Substitutions in an antibody Fv against a Desulfovibrionaceae amino acid-binding protein

The target was an amino acid-binding protein from Desulfovibrionaceae: MFDRNVTKVVQDCILDSGIQAKVVAEKINKPYSTLMREINPFDASAKLGAETLLEIMKVTDDIRPLQFMAMEMGYDLDTGTA

The starting Fv, numbered sequentially along each chain, was: VH: QVQLVQSGAEVKKPGASVKVSCKASGYTFTDKEIHWVRQAPGQGLEYMGWISPNKGITNYAQKFQGRVTMTRDTSISTVYMEVRRLRSDDTAVYYCATGIDNNTVWGQGTLVTVSS VL: DIVMTQSPSSLSASVGDRVTITCRASQNVYNMLHWYQHEPGKAPKLLIYAASKLAGGVTSRFSGSGSGTDFTLTISTLQPEDFATYYCLQDRLTIDTFGGGTKVDIK

The predicted pose of the binder on its target:
Amino acid sequence: MFDRNVTKVVQDCILDSGIQAKVVAEKINKPYSTLMREINPFDASAKLGAETLLEIMKVTDDIRPLQFMAMEMGYDLDTGTA
Amino acid sequence: QVQLVQSGAEVKKPGASVKVSCKASGYTFTDKEIHWVRQAPGQGLEYMGWISPNKGITNYAQKFQGRVTMTRDTSISTVYMEVRRLRSDDTAVYYCATGIDNNTVWGQGTLVTVSS
Amino acid sequence: DIVMTQSPSSLSASVGDRVTITCRASQNVYNMLHWYQHEPGKAPKLLIYAASKLAGGVTSRFSGSGSGTDFTLTISTLQPEDFATYYCLQDRLTIDTFGGGTKVDIK
């Protein structure tokens, strides 16, 4: 419906990870129902915090949210780093 | 009130280019991407691509790669969509659109007619 | 690109009928599937977002269901103003795609 946002990308990280969302919630020490509301791109009342976003990227080993934010700011991530 | 206002109808010859404008008001222009959709006579809706106005990041549907360019002017809250090397099958109504408050706001549409 | 297959491409129905339209995605789109109503000469109108959520100002005669690859739009009691073309749209990936449309005509 013509509305891109970083929350949608974070939801994809969890859904594509092969890790159950309940397990992700446990690993980041967040209630499952709270996590599911915060990663819902259509719920304007539940906000995903920056620390939660970072923890999700760590747990899922997926930096797509970081790449999204860089691209929105006009930068491209260098994947050649160690 | 969120509003997208497009430029007026255009008549073009094959091989020419057309540039349609879409002026946004009622929200922070740089917060939302603008999407472009067209409909040729007797055909369905066809997605073209989008522009994020903050840094001018664009993505185009494969069919339009190399022929379509989207740009913006943040000083007047306006995006532009240009189709080059026009063919008769580019005749369509072109819409800009954006998603706000779990709904879609559409421009009024711009008829582009390509005829020799 | 994700291909969206809508069926039927057209149907004829009477006022008061229940109408069901389906949309199938070539790959998983989760709940990132939206339904639009389109009358010629007007801009499209969002009916349903996120597979099942009713857009603001839309009558509850419209409902959506499904997830993943198979989705359904239902009009519970067809009214004269509902004769239009209906489109599904997926926006899971960077590039969105519409279904081919379903024209609902008066019988």

All structures and binding outcomes described here were computational predictions, and none came from an assay.

1. Light-chain Leu89Arg/Asp91Pro, in CDR-L3, made the modelled interaction much weaker than that of the starting design, which remained the incumbent. Leu89 had rested against target Phe2, while Asp91 had formed a salt bridge with target Lys8 and a hydrogen bond to the target's Met1 backbone. The variant could not be placed reliably. A charge beside a phenyl ring and the loss of a bonded carboxylate were both plausible costs, but were not separated.

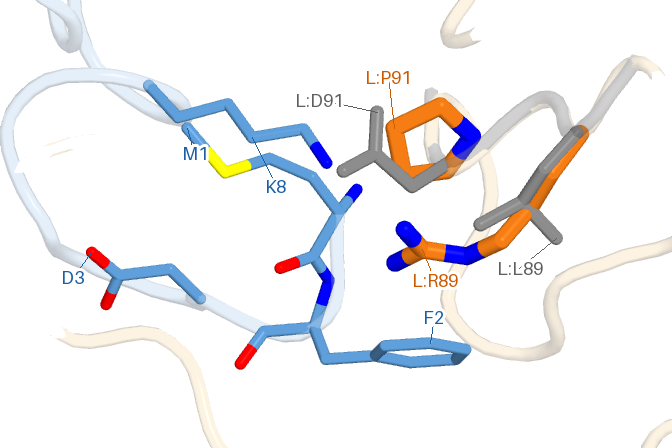
Light-chain Leu89Arg/Asp91Pro is overlaid on the earlier pose, with old side chains in gray, new ones in orange and target Met1, Phe2, Asp3 and Lys8 in blue. Dashes in these pictures mark polar contacts in a single prediction; only those that persist from model to model count as bonds in the text.

2. Heavy-chain Glu33Leu/Ile57Gly left the modelled interaction about the same and was not kept. In CDR-H1, leucine preserved contact with target Arg4, losing a hydrogen bond to its backbone but removing a like charge near target Asp3. In CDR-H2, glycine gave up most of the contact with target Met71. Heavy-chain His35 and Thr104 gained hydrogen bonds to the target backbone, while heavy-chain Ser52 lost its bond to target Glu72. Gains and losses may have cancelled.

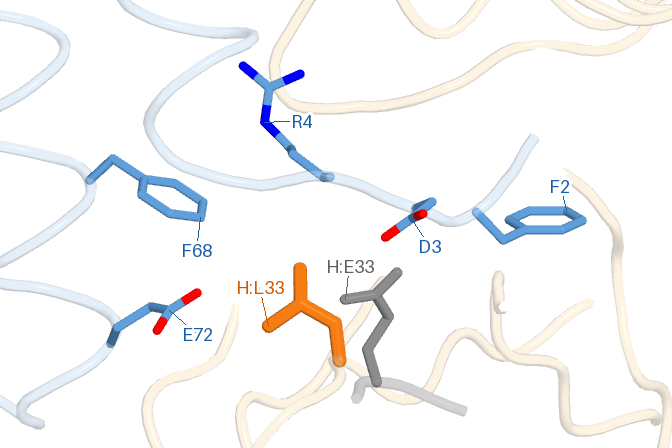
Heavy-chain Glu33Leu is shown with target Phe2, Asp3, Arg4, Phe68 and Glu72.

3. With heavy-chain Gly99Glu, in CDR-H3, the modelled interaction became weaker. The glycine backbone had been hydrogen-bonded to the backbone of target Phe2. No dependable pose emerged for the variant, but such a close approach probably left little room for a side chain.

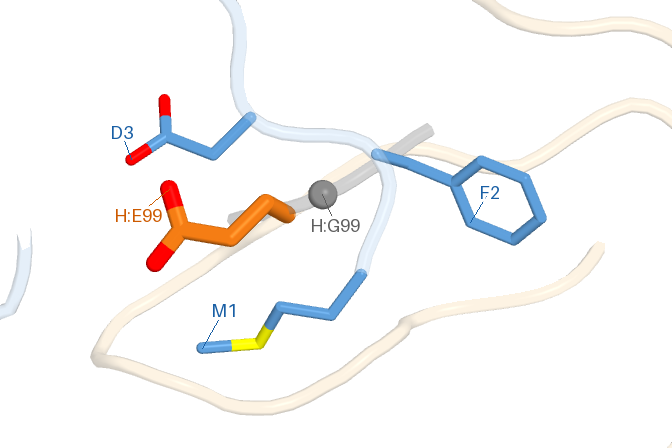
Heavy-chain Gly99Glu is shown with target Met1, Phe2 and Asp3.

4. Heavy-chain Glu33Met/light-chain Arg92Ile weakened the modelled interaction. Glu33 had bonded to the backbone of target Arg4. Arg92, in CDR-L3, had formed a salt bridge with target Asp16, although it also lay near the like charge of target Arg64. Neither hydrophobic replacement could supply those polar bonds, but the variant's placement was uncertain and neither substitution could be blamed alone.

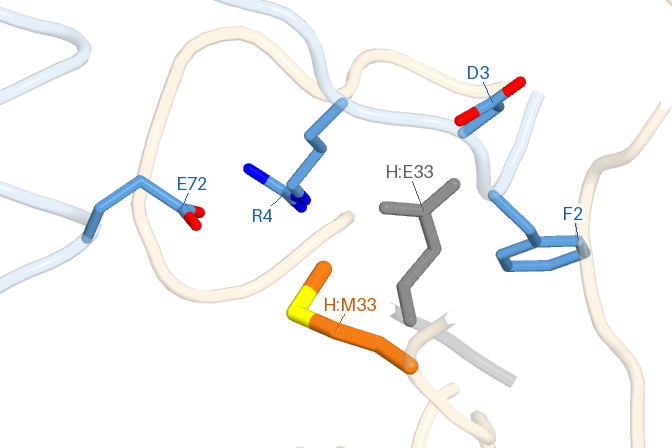
Heavy-chain Glu33Met is shown with target Phe2, Asp3, Arg4 and Glu72.

5. Heavy-chain Trp50Tyr/light-chain Thr94Leu gave a weaker modelled interaction. Trp50, in CDR-H2, had lain against target Arg4, which Thr94, in CDR-L3, only grazed. A smaller ring may have supported the arginine less well, and leucine offered its charge no partner, but the predicted complex was too uncertain to confirm either idea.

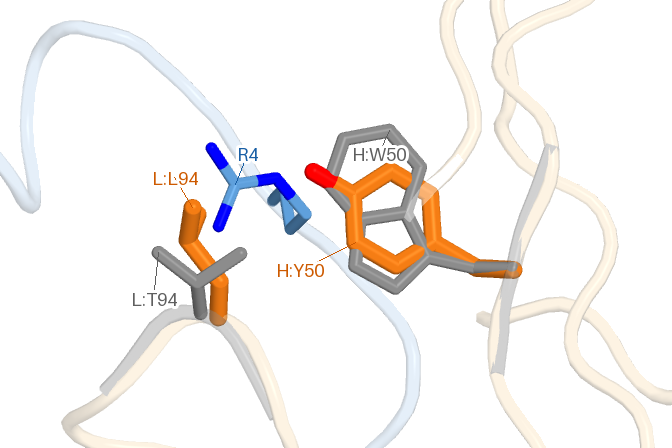
Heavy-chain Trp50Tyr/light-chain Thr94Leu is overlaid on the earlier pose beside target Arg4.

6. Light-chain Arg92Asn made the modelled interaction weaker. Asparagine, being shorter and neutral, could not reproduce the salt bridge to target Asp16. The variant had no trustworthy pose, but the result suggested that this incumbent benefited from a positive charge near that aspartate.

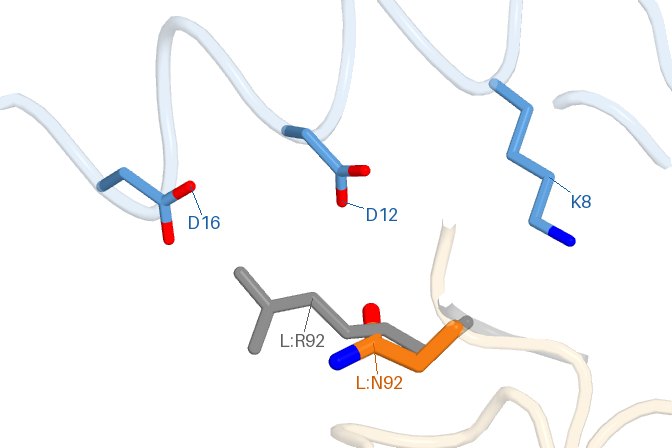
Light-chain Arg92Asn is overlaid on the earlier pose beside target Lys8, Asp12 and Asp16.

7. After heavy-chain Asn102Asp/light-chain His34Tyr, the modelled interaction was weaker. Asn102, in CDR-H3, had touched target Met1 and bonded to the backbone of target Phe42. His34, in CDR-L1, had touched both residues and bonded to the Met1 backbone. Aspartate lacks the amide's hydrogen-bond donor and tyrosine is bulkier than histidine, so either could have disturbed this cluster. The new contacts could not be established.

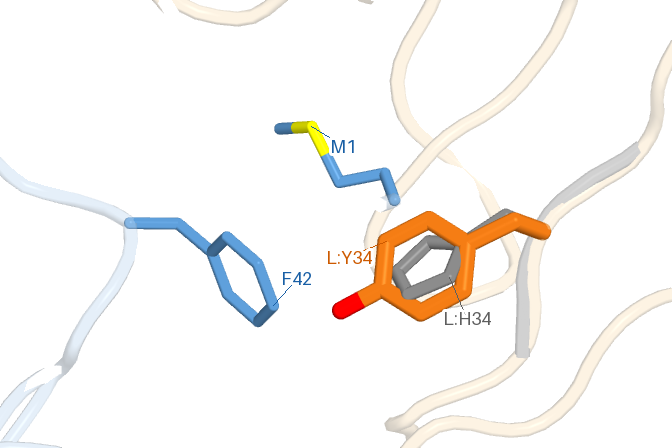
Light-chain His34Tyr is overlaid on the earlier pose beside target Met1 and Phe42.

8. Heavy-chain Lys32Ile/Gly99Tyr weakened the modelled interaction. The first substitution removed the CDR-H1 charge that had paired with target Asp3, and the second put a large ring where the binder's backbone had met that of target Phe2. The binding geometry was unresolved, and this trial could not apportion the loss.

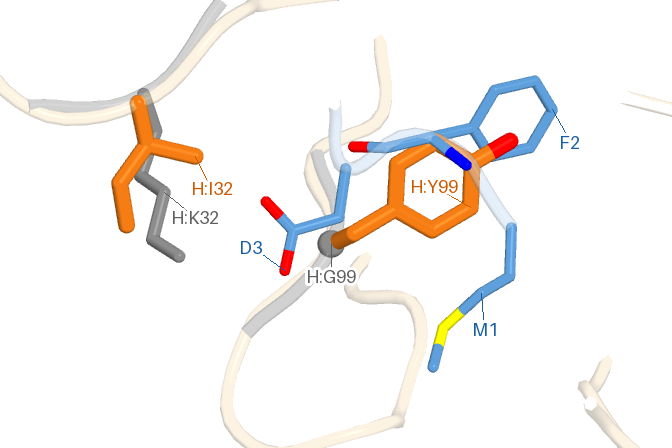
Heavy-chain Lys32Ile/Gly99Tyr is overlaid on the earlier pose beside target Met1, Phe2 and Asp3.

9. Heavy-chain Gly99Tyr on its own gave a weaker modelled interaction, again without a reliable pose. Removing heavy-chain Lys32 was therefore not necessary for a loss. Both an acidic and an aromatic residue had now fared poorly at position 99, suggesting that the backbone bond to target Phe2 depended on glycine's small size or conformational freedom.

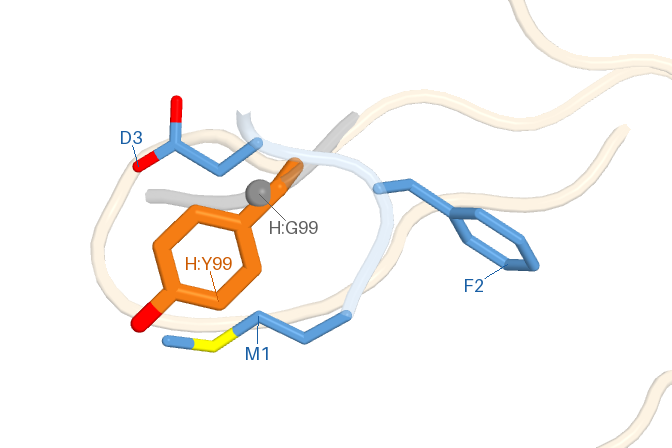
Heavy-chain Gly99Tyr is shown with target Met1, Phe2 and Asp3.

10. Light-chain Tyr49Arg, a framework substitution, made the modelled interaction weaker. The tyrosine had rested against target Met1 and Phe42. A flexible, charged side chain was probably a poorer match for these nonpolar groups, although the arginine's position could not be predicted with confidence.

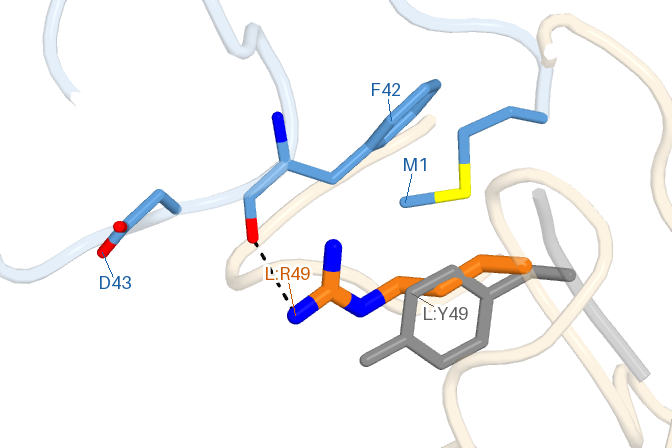
Light-chain Tyr49Arg is shown with target Met1, Phe42 and Asp43.

11. Light-chain Met32Tyr, in CDR-L1, made the modelled interaction much stronger, and the variant replaced the starting design as the incumbent. Methionine had contacted only target Lys8. Tyrosine kept that contact, extended to target Asp12 and Phe42, and formed hydrogen bonds with target Gln11, Asp12 and the Lys8 backbone. A rigid ring tipped with a hydroxyl appeared to suit this patch of mixed polar and nonpolar surface.

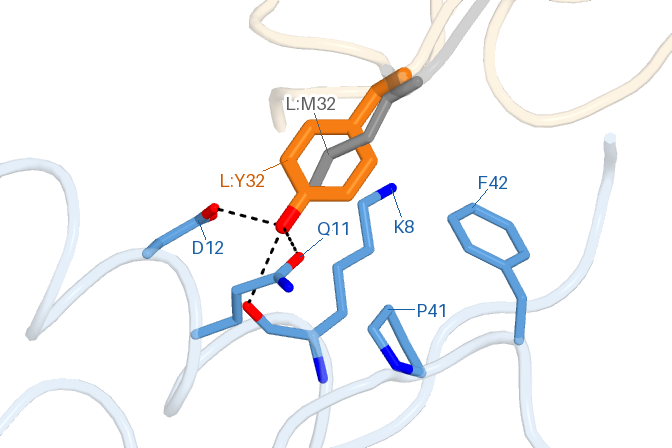
Light-chain Met32Tyr is shown with target Lys8, Gln11, Asp12, Pro41 and Phe42.

12. With light-chain Tyr30Arg/Asp96Ser, the modelled interaction became stronger, and both substitutions were carried forward. Tyr30, in CDR-L1, had touched target Leu15 and hydrogen-bonded to target Asp16. Arginine retained the Leu15 contact and formed salt bridges with target Asp12 and Asp16. Position 96, in CDR-L3, only brushed target Phe2 before and after. Light-chain Tyr32 lost its bonds to target Asp12 and the Lys8 backbone but reached target Pro41, and light-chain Asp91 gained a bond to the target's Phe2 backbone. Charge pairing was a plausible source of the gain, though neither substitution was tested alone.

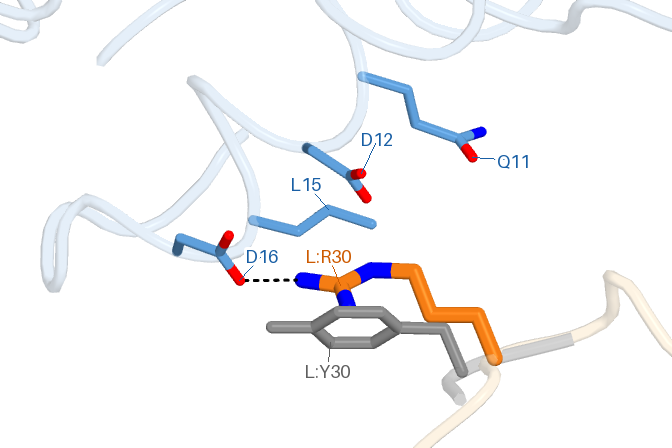
Light-chain Tyr30Arg is shown with target Gln11, Asp12, Leu15 and Asp16.

13. Light-chain Arg92Gln left the modelled interaction essentially unchanged, and the incumbent kept its arginine. Arg92 had by now been paired with both target Asp12 and Asp16. Glutamine instead hydrogen-bonded to target Lys8, while light-chain Asp91 lost its salt bridge and backbone bond to that lysine. The contrast with Arg92Asn may have reflected glutamine's longer reach, or the presence of light-chain Arg30 at the same aspartates.

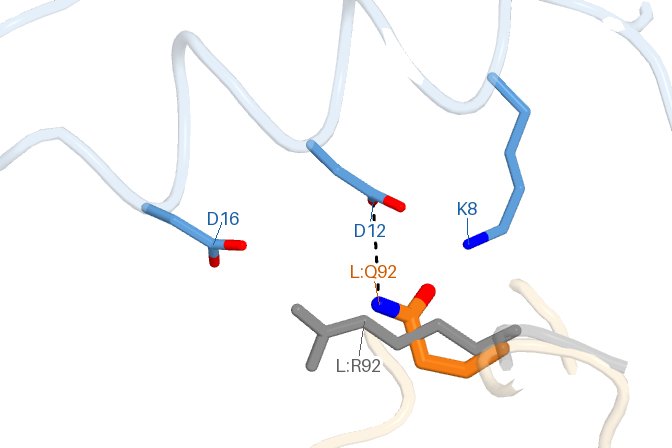
Light-chain Arg92Gln is shown with target Lys8, Asp12 and Asp16.

14. Light-chain Thr94Glu strengthened the modelled interaction and became part of the incumbent. Threonine had made no persistent contact with the target, whereas glutamate formed a salt bridge with target Arg4. Light-chain Arg92 also gained a backbone hydrogen bond to target Lys8. The added length and negative charge probably let CDR-L3 engage an arginine held until then mainly by the heavy chain.

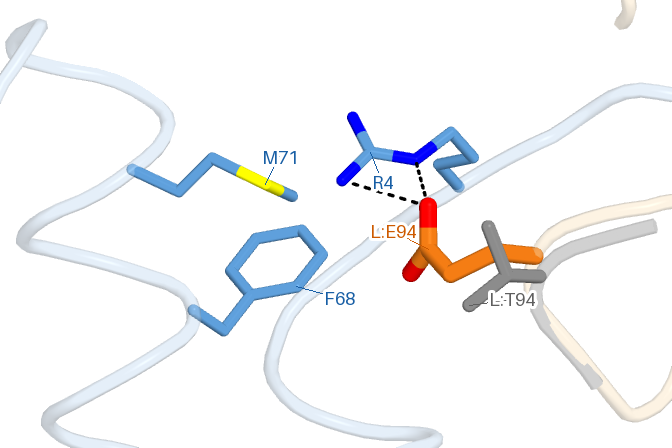
Light-chain Thr94Glu is shown with target Arg4, Phe68 and Met71.

15. Heavy-chain Gly99Ile/light-chain Arg30Glu gave a much weaker modelled interaction. Isoleucine added a branched side chain at the backbone contact with target Phe2, and glutamate reversed the charge that had paired with target Asp12 and Asp16. Crowding and repulsion were both likely, but no credible pose was obtained and their shares remained unknown.

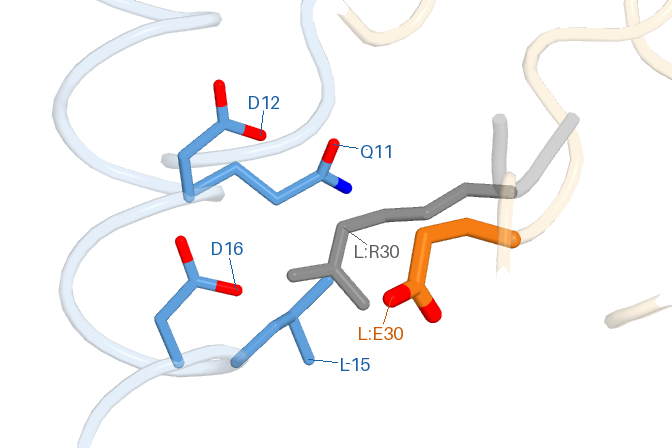
Light-chain Arg30Glu is shown with target Gln11, Asp12, Leu15 and Asp16.

16. After light-chain Ala50Met, in CDR-L2, the modelled interaction was much weaker. Methionine touched target Phe42, as alanine had. However, light-chain His34 and Tyr49 both lost contact with that phenylalanine, and heavy-chain Asn102 lost its hydrogen bond to the Phe42 backbone. The longer side chain appeared to hold Phe42 away from its other partners.

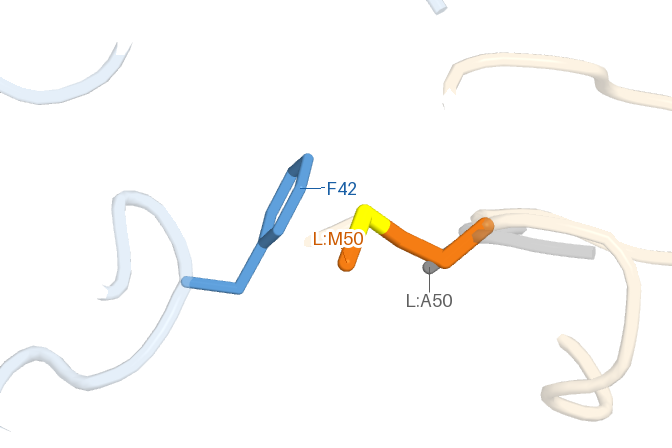
Light-chain Ala50Met is shown with target Phe42.

17. Light-chain Tyr32Asn weakened the modelled interaction. Tyrosine had lain against target Lys8, Pro41 and Phe42 and bonded to target Gln11, whereas asparagine made only marginal contact with Lys8 and Phe42. Light-chain Arg92 also lost its backbone bond to target Lys8. Polarity alone seemed insufficient here without the ring's reach and surface.

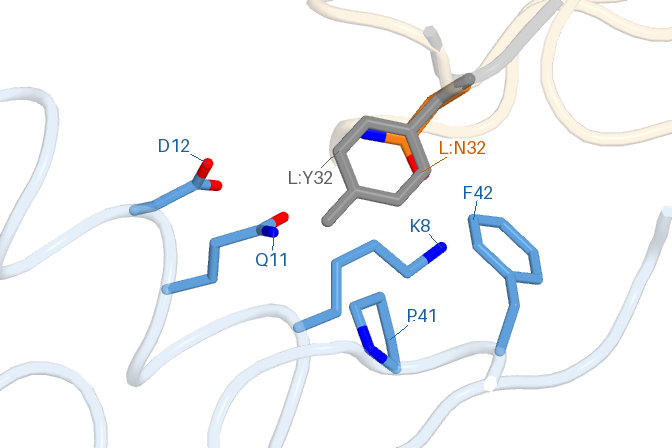
Light-chain Tyr32Asn is shown with target Lys8, Gln11, Asp12, Pro41 and Phe42.

18. Light-chain Glu94Val made the modelled interaction weaker. Valine had no lasting contact with the target, and both the salt bridge to target Arg4 and the backbone bond from light-chain Arg92 to target Lys8 disappeared. Valine resembles the original threonine in shape, so this reversal supported the inference that the position benefited from a carboxylate able to reach Arg4.

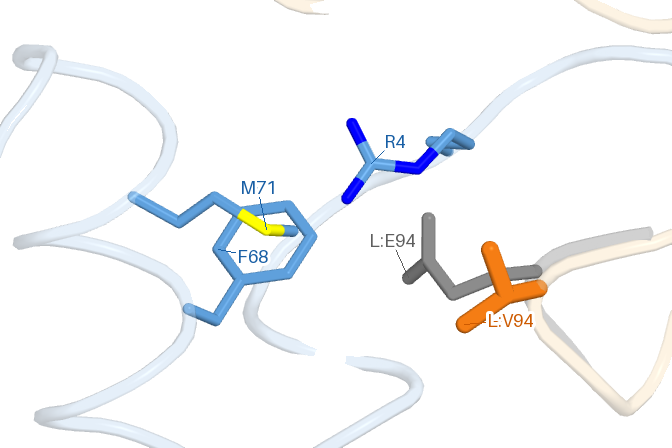
Light-chain Glu94Val is shown with target Arg4, Phe68 and Met71.

The best design was the incumbent from trial 14, which carried light-chain Tyr30Arg/Met32Tyr/Thr94Glu/Asp96Ser and an unchanged heavy chain. Its modelled interaction was much stronger than that of the starting design, and its interface was predicted with confidence. Its sequence was: VH: QVQLVQSGAEVKKPGASVKVSCKASGYTFTDKEIHWVRQAPGQGLEYMGWISPNKGITNYAQKFQGRVTMTRDTSISTVYMEVRRLRSDDTAVYYCATGIDNNTVWGQGTLVTVSS VL: DIVMTQSPSSLSASVGDRVTITCRASQNVRNYLHWYQHEPGKAPKLLIYAASKLAGGVTSRFSGSGSGTDFTLTISTLQPEDFATYYCLQDRLEISTFGGGTKVDIK

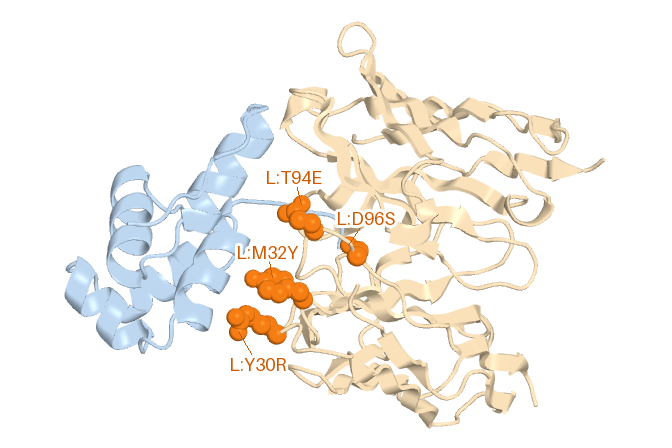
The whole final complex is shown with the target in pale blue, the binder in pale orange and the side chains that differ from the start as orange spheres.

The predictions favored a binder that enclosed the target's N-terminus. Target Phe2 lay among mostly nonpolar and aromatic residues, including heavy-chain His35, Val37, Tyr47 and Trp106 and light-chain Leu89 and Phe98, with its backbone bonded to heavy-chain Gly99. Target Met1 and Phe42 were held by light-chain His34 and Tyr49 and heavy-chain Asn102. Small residues were preferred beside these contacts: glycine at heavy-chain 99 and alanine at light-chain 50.

Around this core, the predictions favored tyrosine at light-chain 32, spanning target Lys8, Gln11 and Phe42, and glutamate at light-chain 94, opposite target Arg4. Arginine at light-chain 30 complemented target Asp12 and Asp16, and light-chain Asp91 and heavy-chain Lys32 paired with target Lys8 and Asp3, respectively, although these positions were changed only in combinations. Light-chain 92 accepted arginine or, in a design carrying Arg30, glutamine. The predictions disfavored added bulk at heavy-chain 99 or light-chain 50, arginine in place of the ring at light-chain 49, a short amide at light-chain 32 or 92, and loss of the acid at light-chain 94.